# A nanobody against a Thiothrix DUF7659 family protein

The site on this DUF7659 family protein from Thiothrix posed a mixed chemical problem. Helices and a strand offered nonpolar patches, interspersed with acidic side chains and exposed backbone. A binder had to cover the patches while replacing the hydrogen bonds that nearby polar groups would otherwise make with water.

Target sequence: MKSRTEYHESGITAILDKYGAFFAFSQGQYNRNAKTGVEYTSFGSGLLVPKPHAEAVAAELVENSTNAVKQDINENGITAIIKRELSNHEYGYTRDIADTLSVLEPYGVTAQQVQAIADSMDWSDY

Starting nanobody: QVQLQESGGGLVQAGGSLRLSCAASGSTGSLGIAGWYRQAPGKQREFVAISIFGLTIYAGSVKGRFTISRDNAKNTVYLQMNSLEPEDTAVYYCNVNIRGTPYWGQGTQVTVSA

The predicted pose of the binder on its target:
């Protein structure tokens, strides 16, 4: 089963490359990546986007994530996705569904669904 | 099937505040990727604020003045609009993308008088 990240990352990289957007967490990283004469706006979390492309980048990020969610659901089904994320976010150790709920926000799940699936799984090794 | 209903628009003086609401019916308890967009007369629709995977992305013209938020218990997305300017006059639309499907509201008018 592919990870949730595998559905998203190639599309994100392609969008950033297409528009000259990049991540920078320091002035040095900014200076190495920024093009002379281009004004940038921040999308948060270190993501810098050329201002003329802000609308297009925003739209394509939304579309990429929407399509990635659709592909993941079509290939795996929602129950298997919930099980995958419960394991990947250490539910067996934490017994807390909060991280799973956060990453599955676009998948249209409820806390009750996630908790019920968690309760059905074998966590006895934790 | 999700249906969106916007509310909270209206007429306000410059410097004032409004809070837009977008209530989703038929949702299973998640609003997905959520956003607010606007279209002024004679202009193209533009994004205002987007909530995606824990990030909040704002158009440069509204950053610091507008805040997107959610209430999962009510299946509602909000846009708090402060320090309103005449340039904010537009029809405001909410959008959610749930399970790979986009849904749009019908829009709510915001008019900011000088």

Numbering is sequential along each chain, not an antibody scheme. Structures and outcomes alike were computed, with each mutation's effect inferred from a predicted interface rather than measured. All mutations were in the nanobody, and each mutant was compared with the baseline, the best design up to that point.

## CDR1 and CDR3 beside target E105 and P106

S30P/I52Q had a strongly negative predicted effect. In CDR1, S30 had hydrogen-bonded to the backbone of target E105, while I52 in CDR2 grazed target L61, V62 and S65. Proline removed a hydroxyl and glutamine put an amide beside nonpolar groups, but no reliable pose emerged to show which mattered.

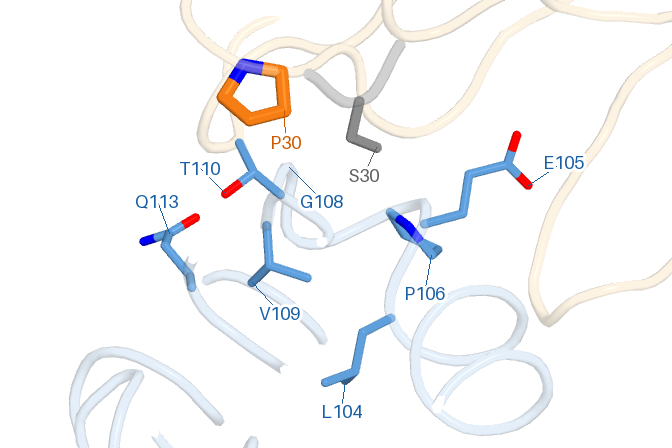
S30P near target E105, P106 and V109, with the old side chain gray, the new one orange and target residues blue. Only one of the repeated predictions is pictured each time, with dashes for its possible hydrogen bonds; a bond that most other predictions lack is treated as absent in the text.

R99A, in CDR3, was computed to be favorable and became the baseline. The arginine had lain against target I73, Y107 and G108, hydrogen-bonding to the backbone of the last two. Alanine kept only the main-chain bond to target P106, suggesting that the long, charged side chain had cost more to accommodate than its contacts returned.

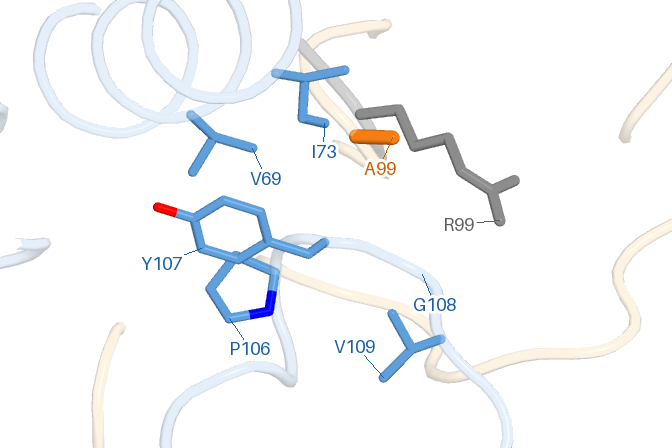
R99A beside target I73, P106, Y107 and G108.

For G32P, the predicted effect was sharply negative. Binder G32 had shared a main-chain hydrogen bond with target E105. Proline lacks an amide hydrogen and restricts the backbone, either of which could explain why the mutant found no convincing placement.

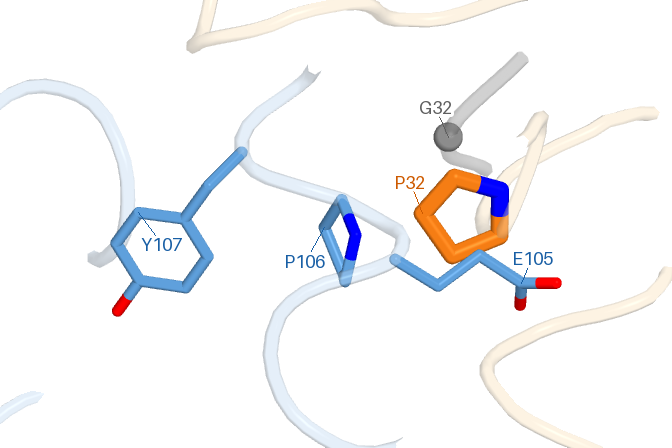
G32P laid onto the earlier pose, near target E105, P106 and Y107.

S30Y/N97Y was computed to be highly unfavorable. S30 had bonded to the backbone of target E105 and V109, and N97 in CDR3 to target T66. Either aromatic ring may have crowded its site, though the pose was too uncertain to tell.

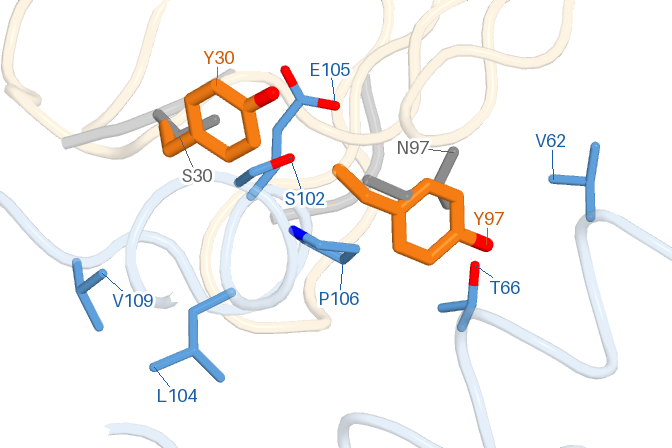
S30Y/N97Y laid onto the earlier pose, near target T66, E105 and V109.

S30K alone also had a large negative predicted effect, leaving no dependable pose. Although target E105 is acidic, serine's hydrogen bond had been to its backbone, and a long lysine probably could not reproduce that short-range fit.

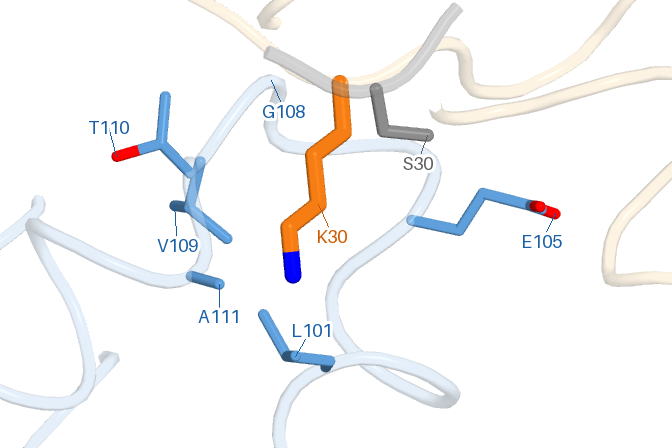
S30K laid onto the earlier pose, near target E105, G108 and V109.

## CDR2 and its neighboring loops

F53Y/P102R was computed to be favorable, and both mutations were carried forward. F53 in CDR2 had rested on target H8, S65 and P106. Tyrosine packed against target H8, I12 and S65, adding hydrogen bonds to H8, N64 and the S65 backbone. In CDR3, R102 only brushed target V62, where proline had made no steady contact. A hydroxyl suited to polar surroundings was the likelier explanation, but neither mutation was tested alone.

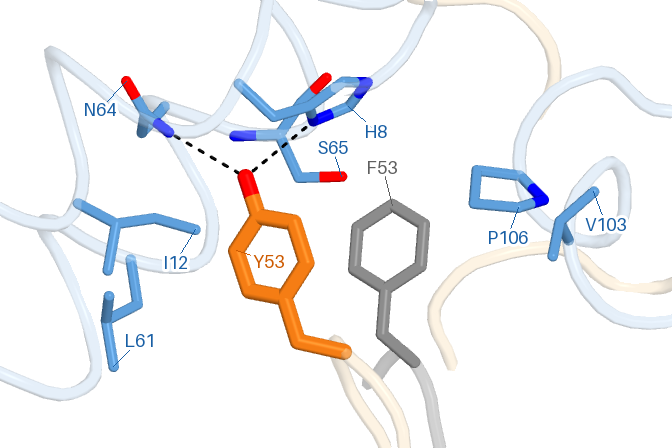
F53Y among target H8, I12, N64 and S65.

The predicted effect of G32N was negative. Asparagine reached the backbone of target S102 and touched P106, but glycine's bond to target E105 disappeared. Binder S30 also lost its bonds to target E105 and V109, and Y53 its bond to target H8, as though making room for a side chain had shifted the interface.

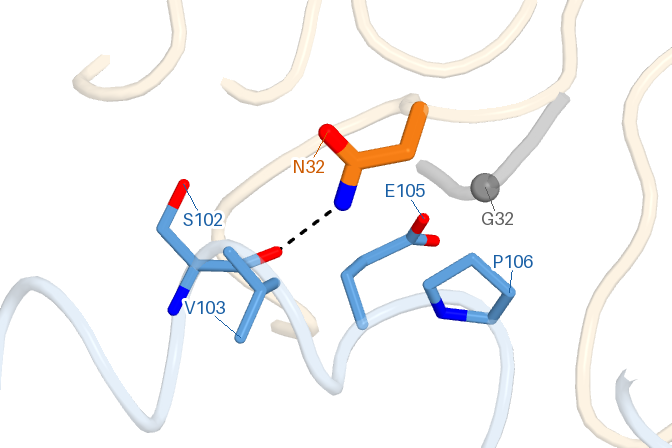
G32N near target S102, E105 and P106, with the old binder laid onto the new pose.

I57L/N97L was computed to be very unfavorable, with no trustworthy pose. I57 in CDR2 had packed on target F43, and N97 had bonded to target T66. Leucine changed the branching at one position and removed the polar group at the other, and their effects could not be separated.

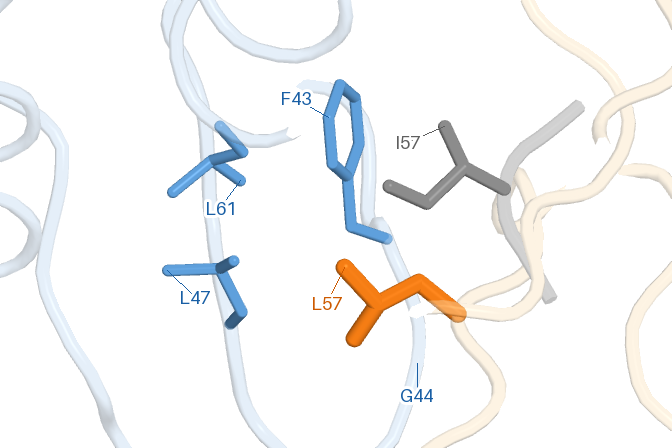
I57L near target F43, L47 and L61.

Y53T/A99V came out about neutral in the prediction, so the baseline stayed. Threonine gave up tyrosine's hydrogen bonds and settled against target V103 and P106. Valine traded the main-chain bond to target P106 for packing on V69 and Y107, while binder S30 gained bonds to the backbone of target G108 and V109. These gains may have offset the losses.

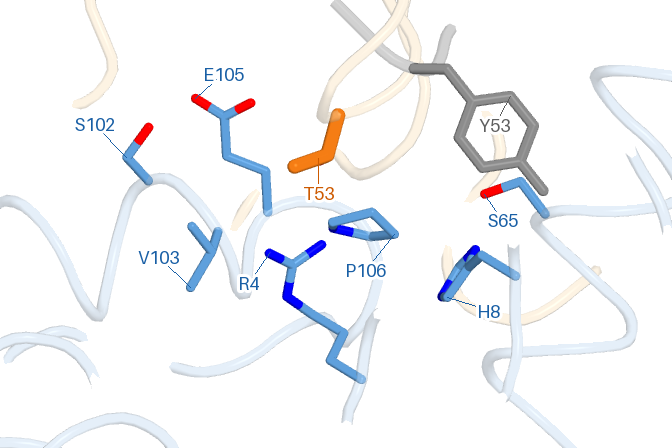
Y53T near target H8, S65, V103 and P106.

With G29T/Y53T, the predicted effect was negative. T53 again lay on target V103 and P106 without tyrosine's bonds. In CDR1, T29 lost glycine's main-chain bond to target G108, and neighboring S30 let go of target E105. Disturbing CDR1 may therefore have contributed, although this mutant also lacked A99V.

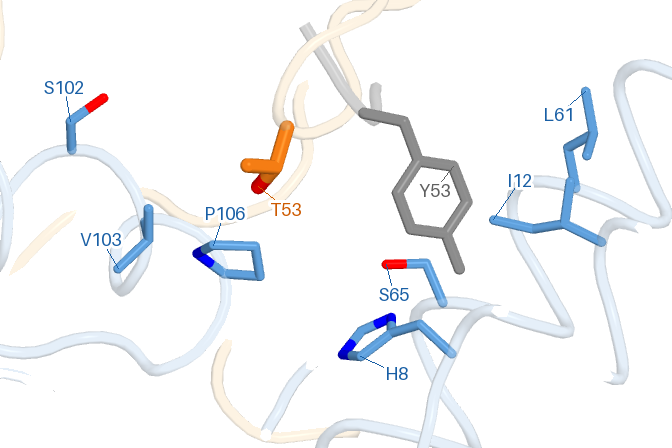
Y53T near target H8, I12, V103 and P106.

G32H/A99F was computed to be strongly unfavorable. The original small residues had made main-chain bonds to target E105 and P106, respectively. Rings could plausibly obstruct such close approaches, but no credible pose was available to confirm this.

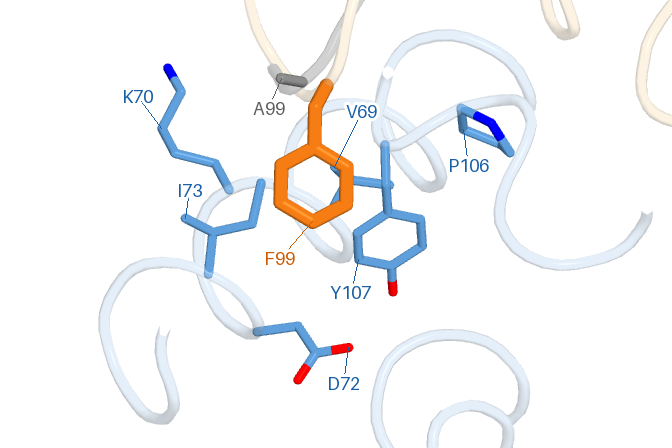
A99F laid onto the earlier pose, near target V69, I73, P106 and Y107.

## Around the helix bearing target V62 to T66

S30T/I33L, both in CDR1, had a negative predicted effect. T30 left target E105 for G108, V109 and T110, and L33 moved from target S65 and P106 to V62. The main-chain bonds from binder G32 and A99 to target E105 and P106 were lost, so even conservative mutations appeared able to displace the loops.

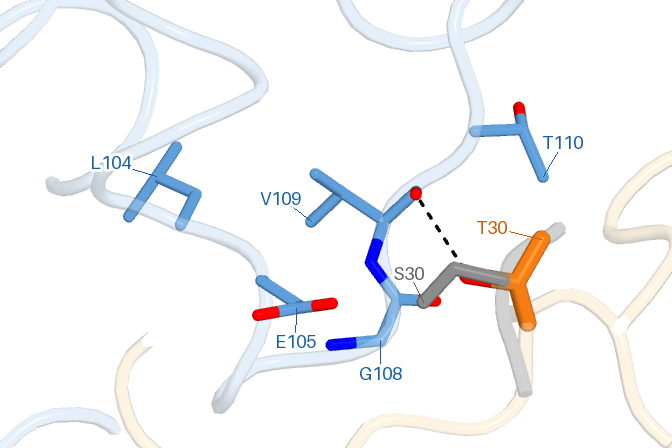
S30T beside target E105, G108, V109 and T110.

I33V/N97A was computed to be favorable and became the new baseline. Valine kept isoleucine's contact with target P106 and exchanged S65 for V62, against which binder R102 now also packed. Alanine surrendered the hydrogen bond to target T66, showing that it was dispensable here. Smaller side chains may have eased the fit against the helix, though neither could be credited individually.

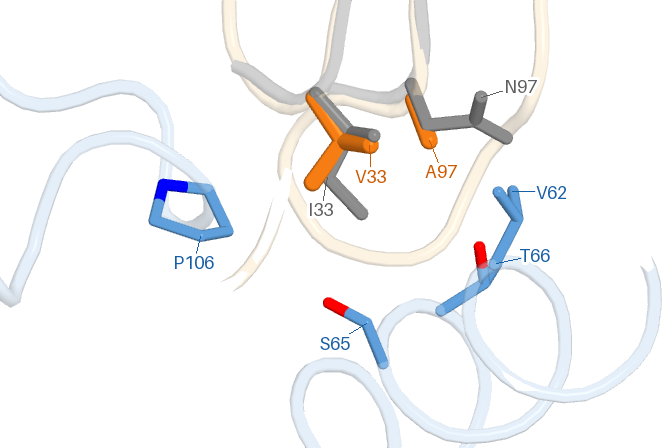
I33V/N97A facing target V62, S65, T66 and P106.

Y53L was unfavorable in the computation. Leucine only skimmed target S65, losing tyrosine's hydrogen bonds and its packing on target H8 and I12, while binder V33 came away from target P106. Hydrophobicity alone seemed a poor substitute for a ring with a polar tip.

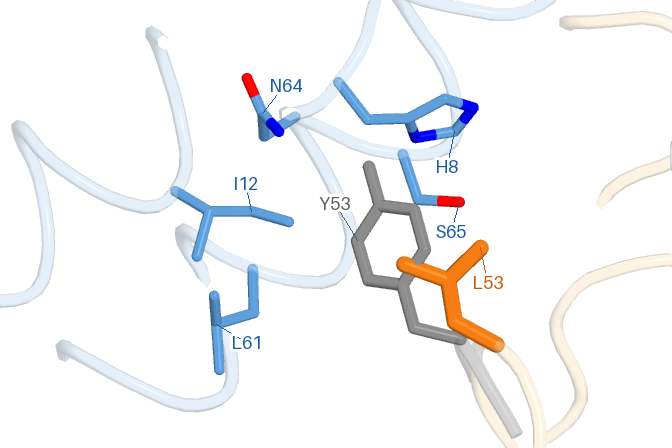
Y53L near target H8, I12, N64 and S65.

The predicted effect of I98R/T101A, in CDR3, was negligible, and neither mutation was kept. R98 turned a glancing contact into a hydrogen bond with the backbone of target G108, while A101, like threonine, hardly met target T66. Binder F47 and L55 lost their packing on target F43 and S45, perhaps cancelling any gain.

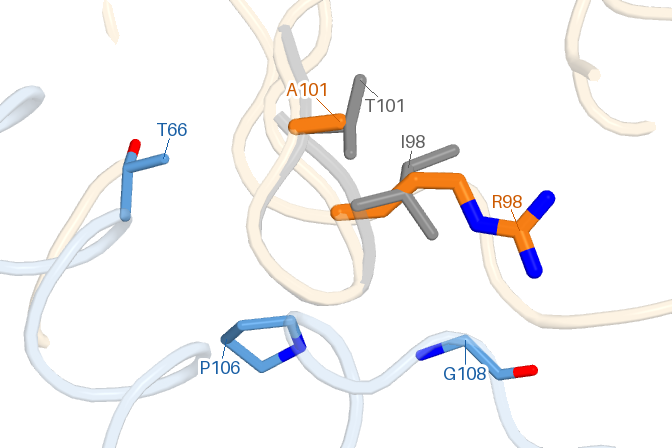
I98R/T101A near target T66, P106 and G108.

## The edges near target S45 and G108

L55P, in CDR2, had a large negative predicted effect. Proline still touched target S45, as leucine had, but framework R70 lost its salt bridge to target E105 and binder V33 left target P106. The local contact did not explain the drop, which may have come from a constrained loop backbone.

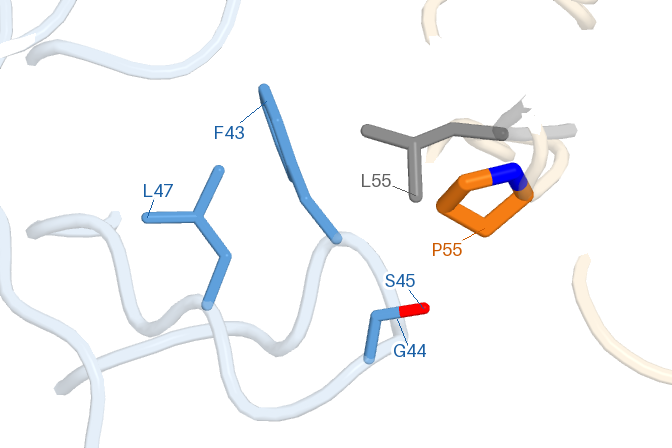
L55P beside target F43, G44 and S45.

S30H/A99S was computed to be unfavorable. Histidine rested on target G108 and T110 without serine's bond to the E105 backbone. S99 lost the main-chain bond to target P106 and sat loosely near V69 and I73. A new salt bridge from binder R102 to target E63 apparently did not compensate.

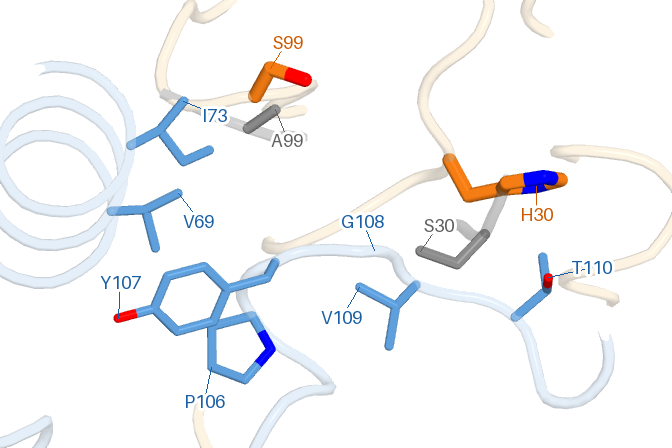
S30H/A99S near target V69, I73, P106, G108 and T110.

For I57M/G100E, the predicted effect was heavily negative, and the pose was unresolved. I57 had packed on target F43, and G100 in CDR3 had lightly touched target T66, V69 and K70. Methionine's flexibility or glutamate's bulk and charge could have been responsible, despite the nearby lysine.

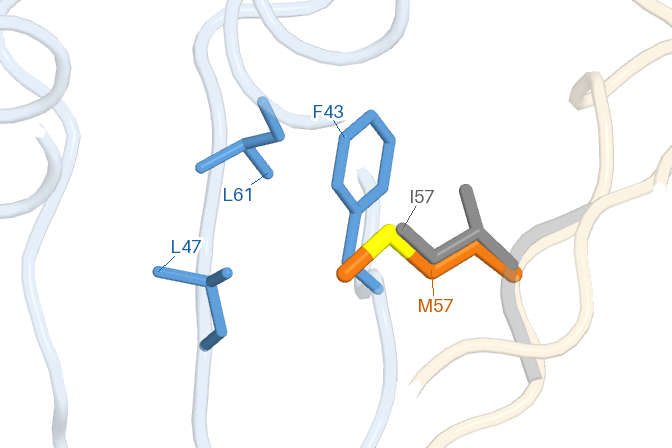
I57M laid onto the earlier pose, near target F43, L47 and L61.

## The resulting interface

The best design carried I33V/F53Y/N97A/R99A/P102R. It was computed to be far more favorable than the start, with a confidently predicted interface.

Final nanobody: QVQLQESGGGLVQAGGSLRLSCAASGSTGSLGVAGWYRQAPGKQREFVAISIYGLTIYAGSVKGRFTISRDNAKNTVYLQMNSLEPEDTAVYYCNVAIAGTRYWGQGTQVTVSA

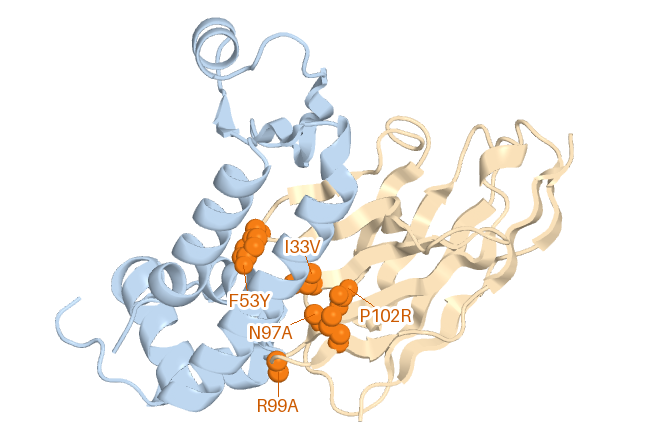
The final complex, with the target pale blue, the binder pale orange and the side chains that differ from the start as orange spheres.

The predictions favored small binder residues beside the target's E105–G108 segment: serine at 30, glycine at 32 and alanine at 99, which left room to bond with the target backbone. They favored tyrosine at 53, facing target H8, I12, N64 and S65, although threonine was tolerated alongside A99V. Compact V33 and A97 were favored as a pair near target V62, T66 and P106, and R102 only in company with Y53.

Nonpolar binder residues F47, I50, I52 and I57 covered the patch formed by target F43, A58, L61 and V62. Framework K63 hydrogen-bonded to target T41 and S42, and R70 paired with target E105. None of these six was mutated alone, so their individual importance remained uncertain.

The predictions argued against proline at binder positions 32 and 55, leucine at 53, and added bulk at 30 or 32. Larger residues at 97 and replacements at 57 also fared poorly, though only in double mutants. Overall, they favored a close fit of the loops to the target backbone over added side-chain contacts that displaced them.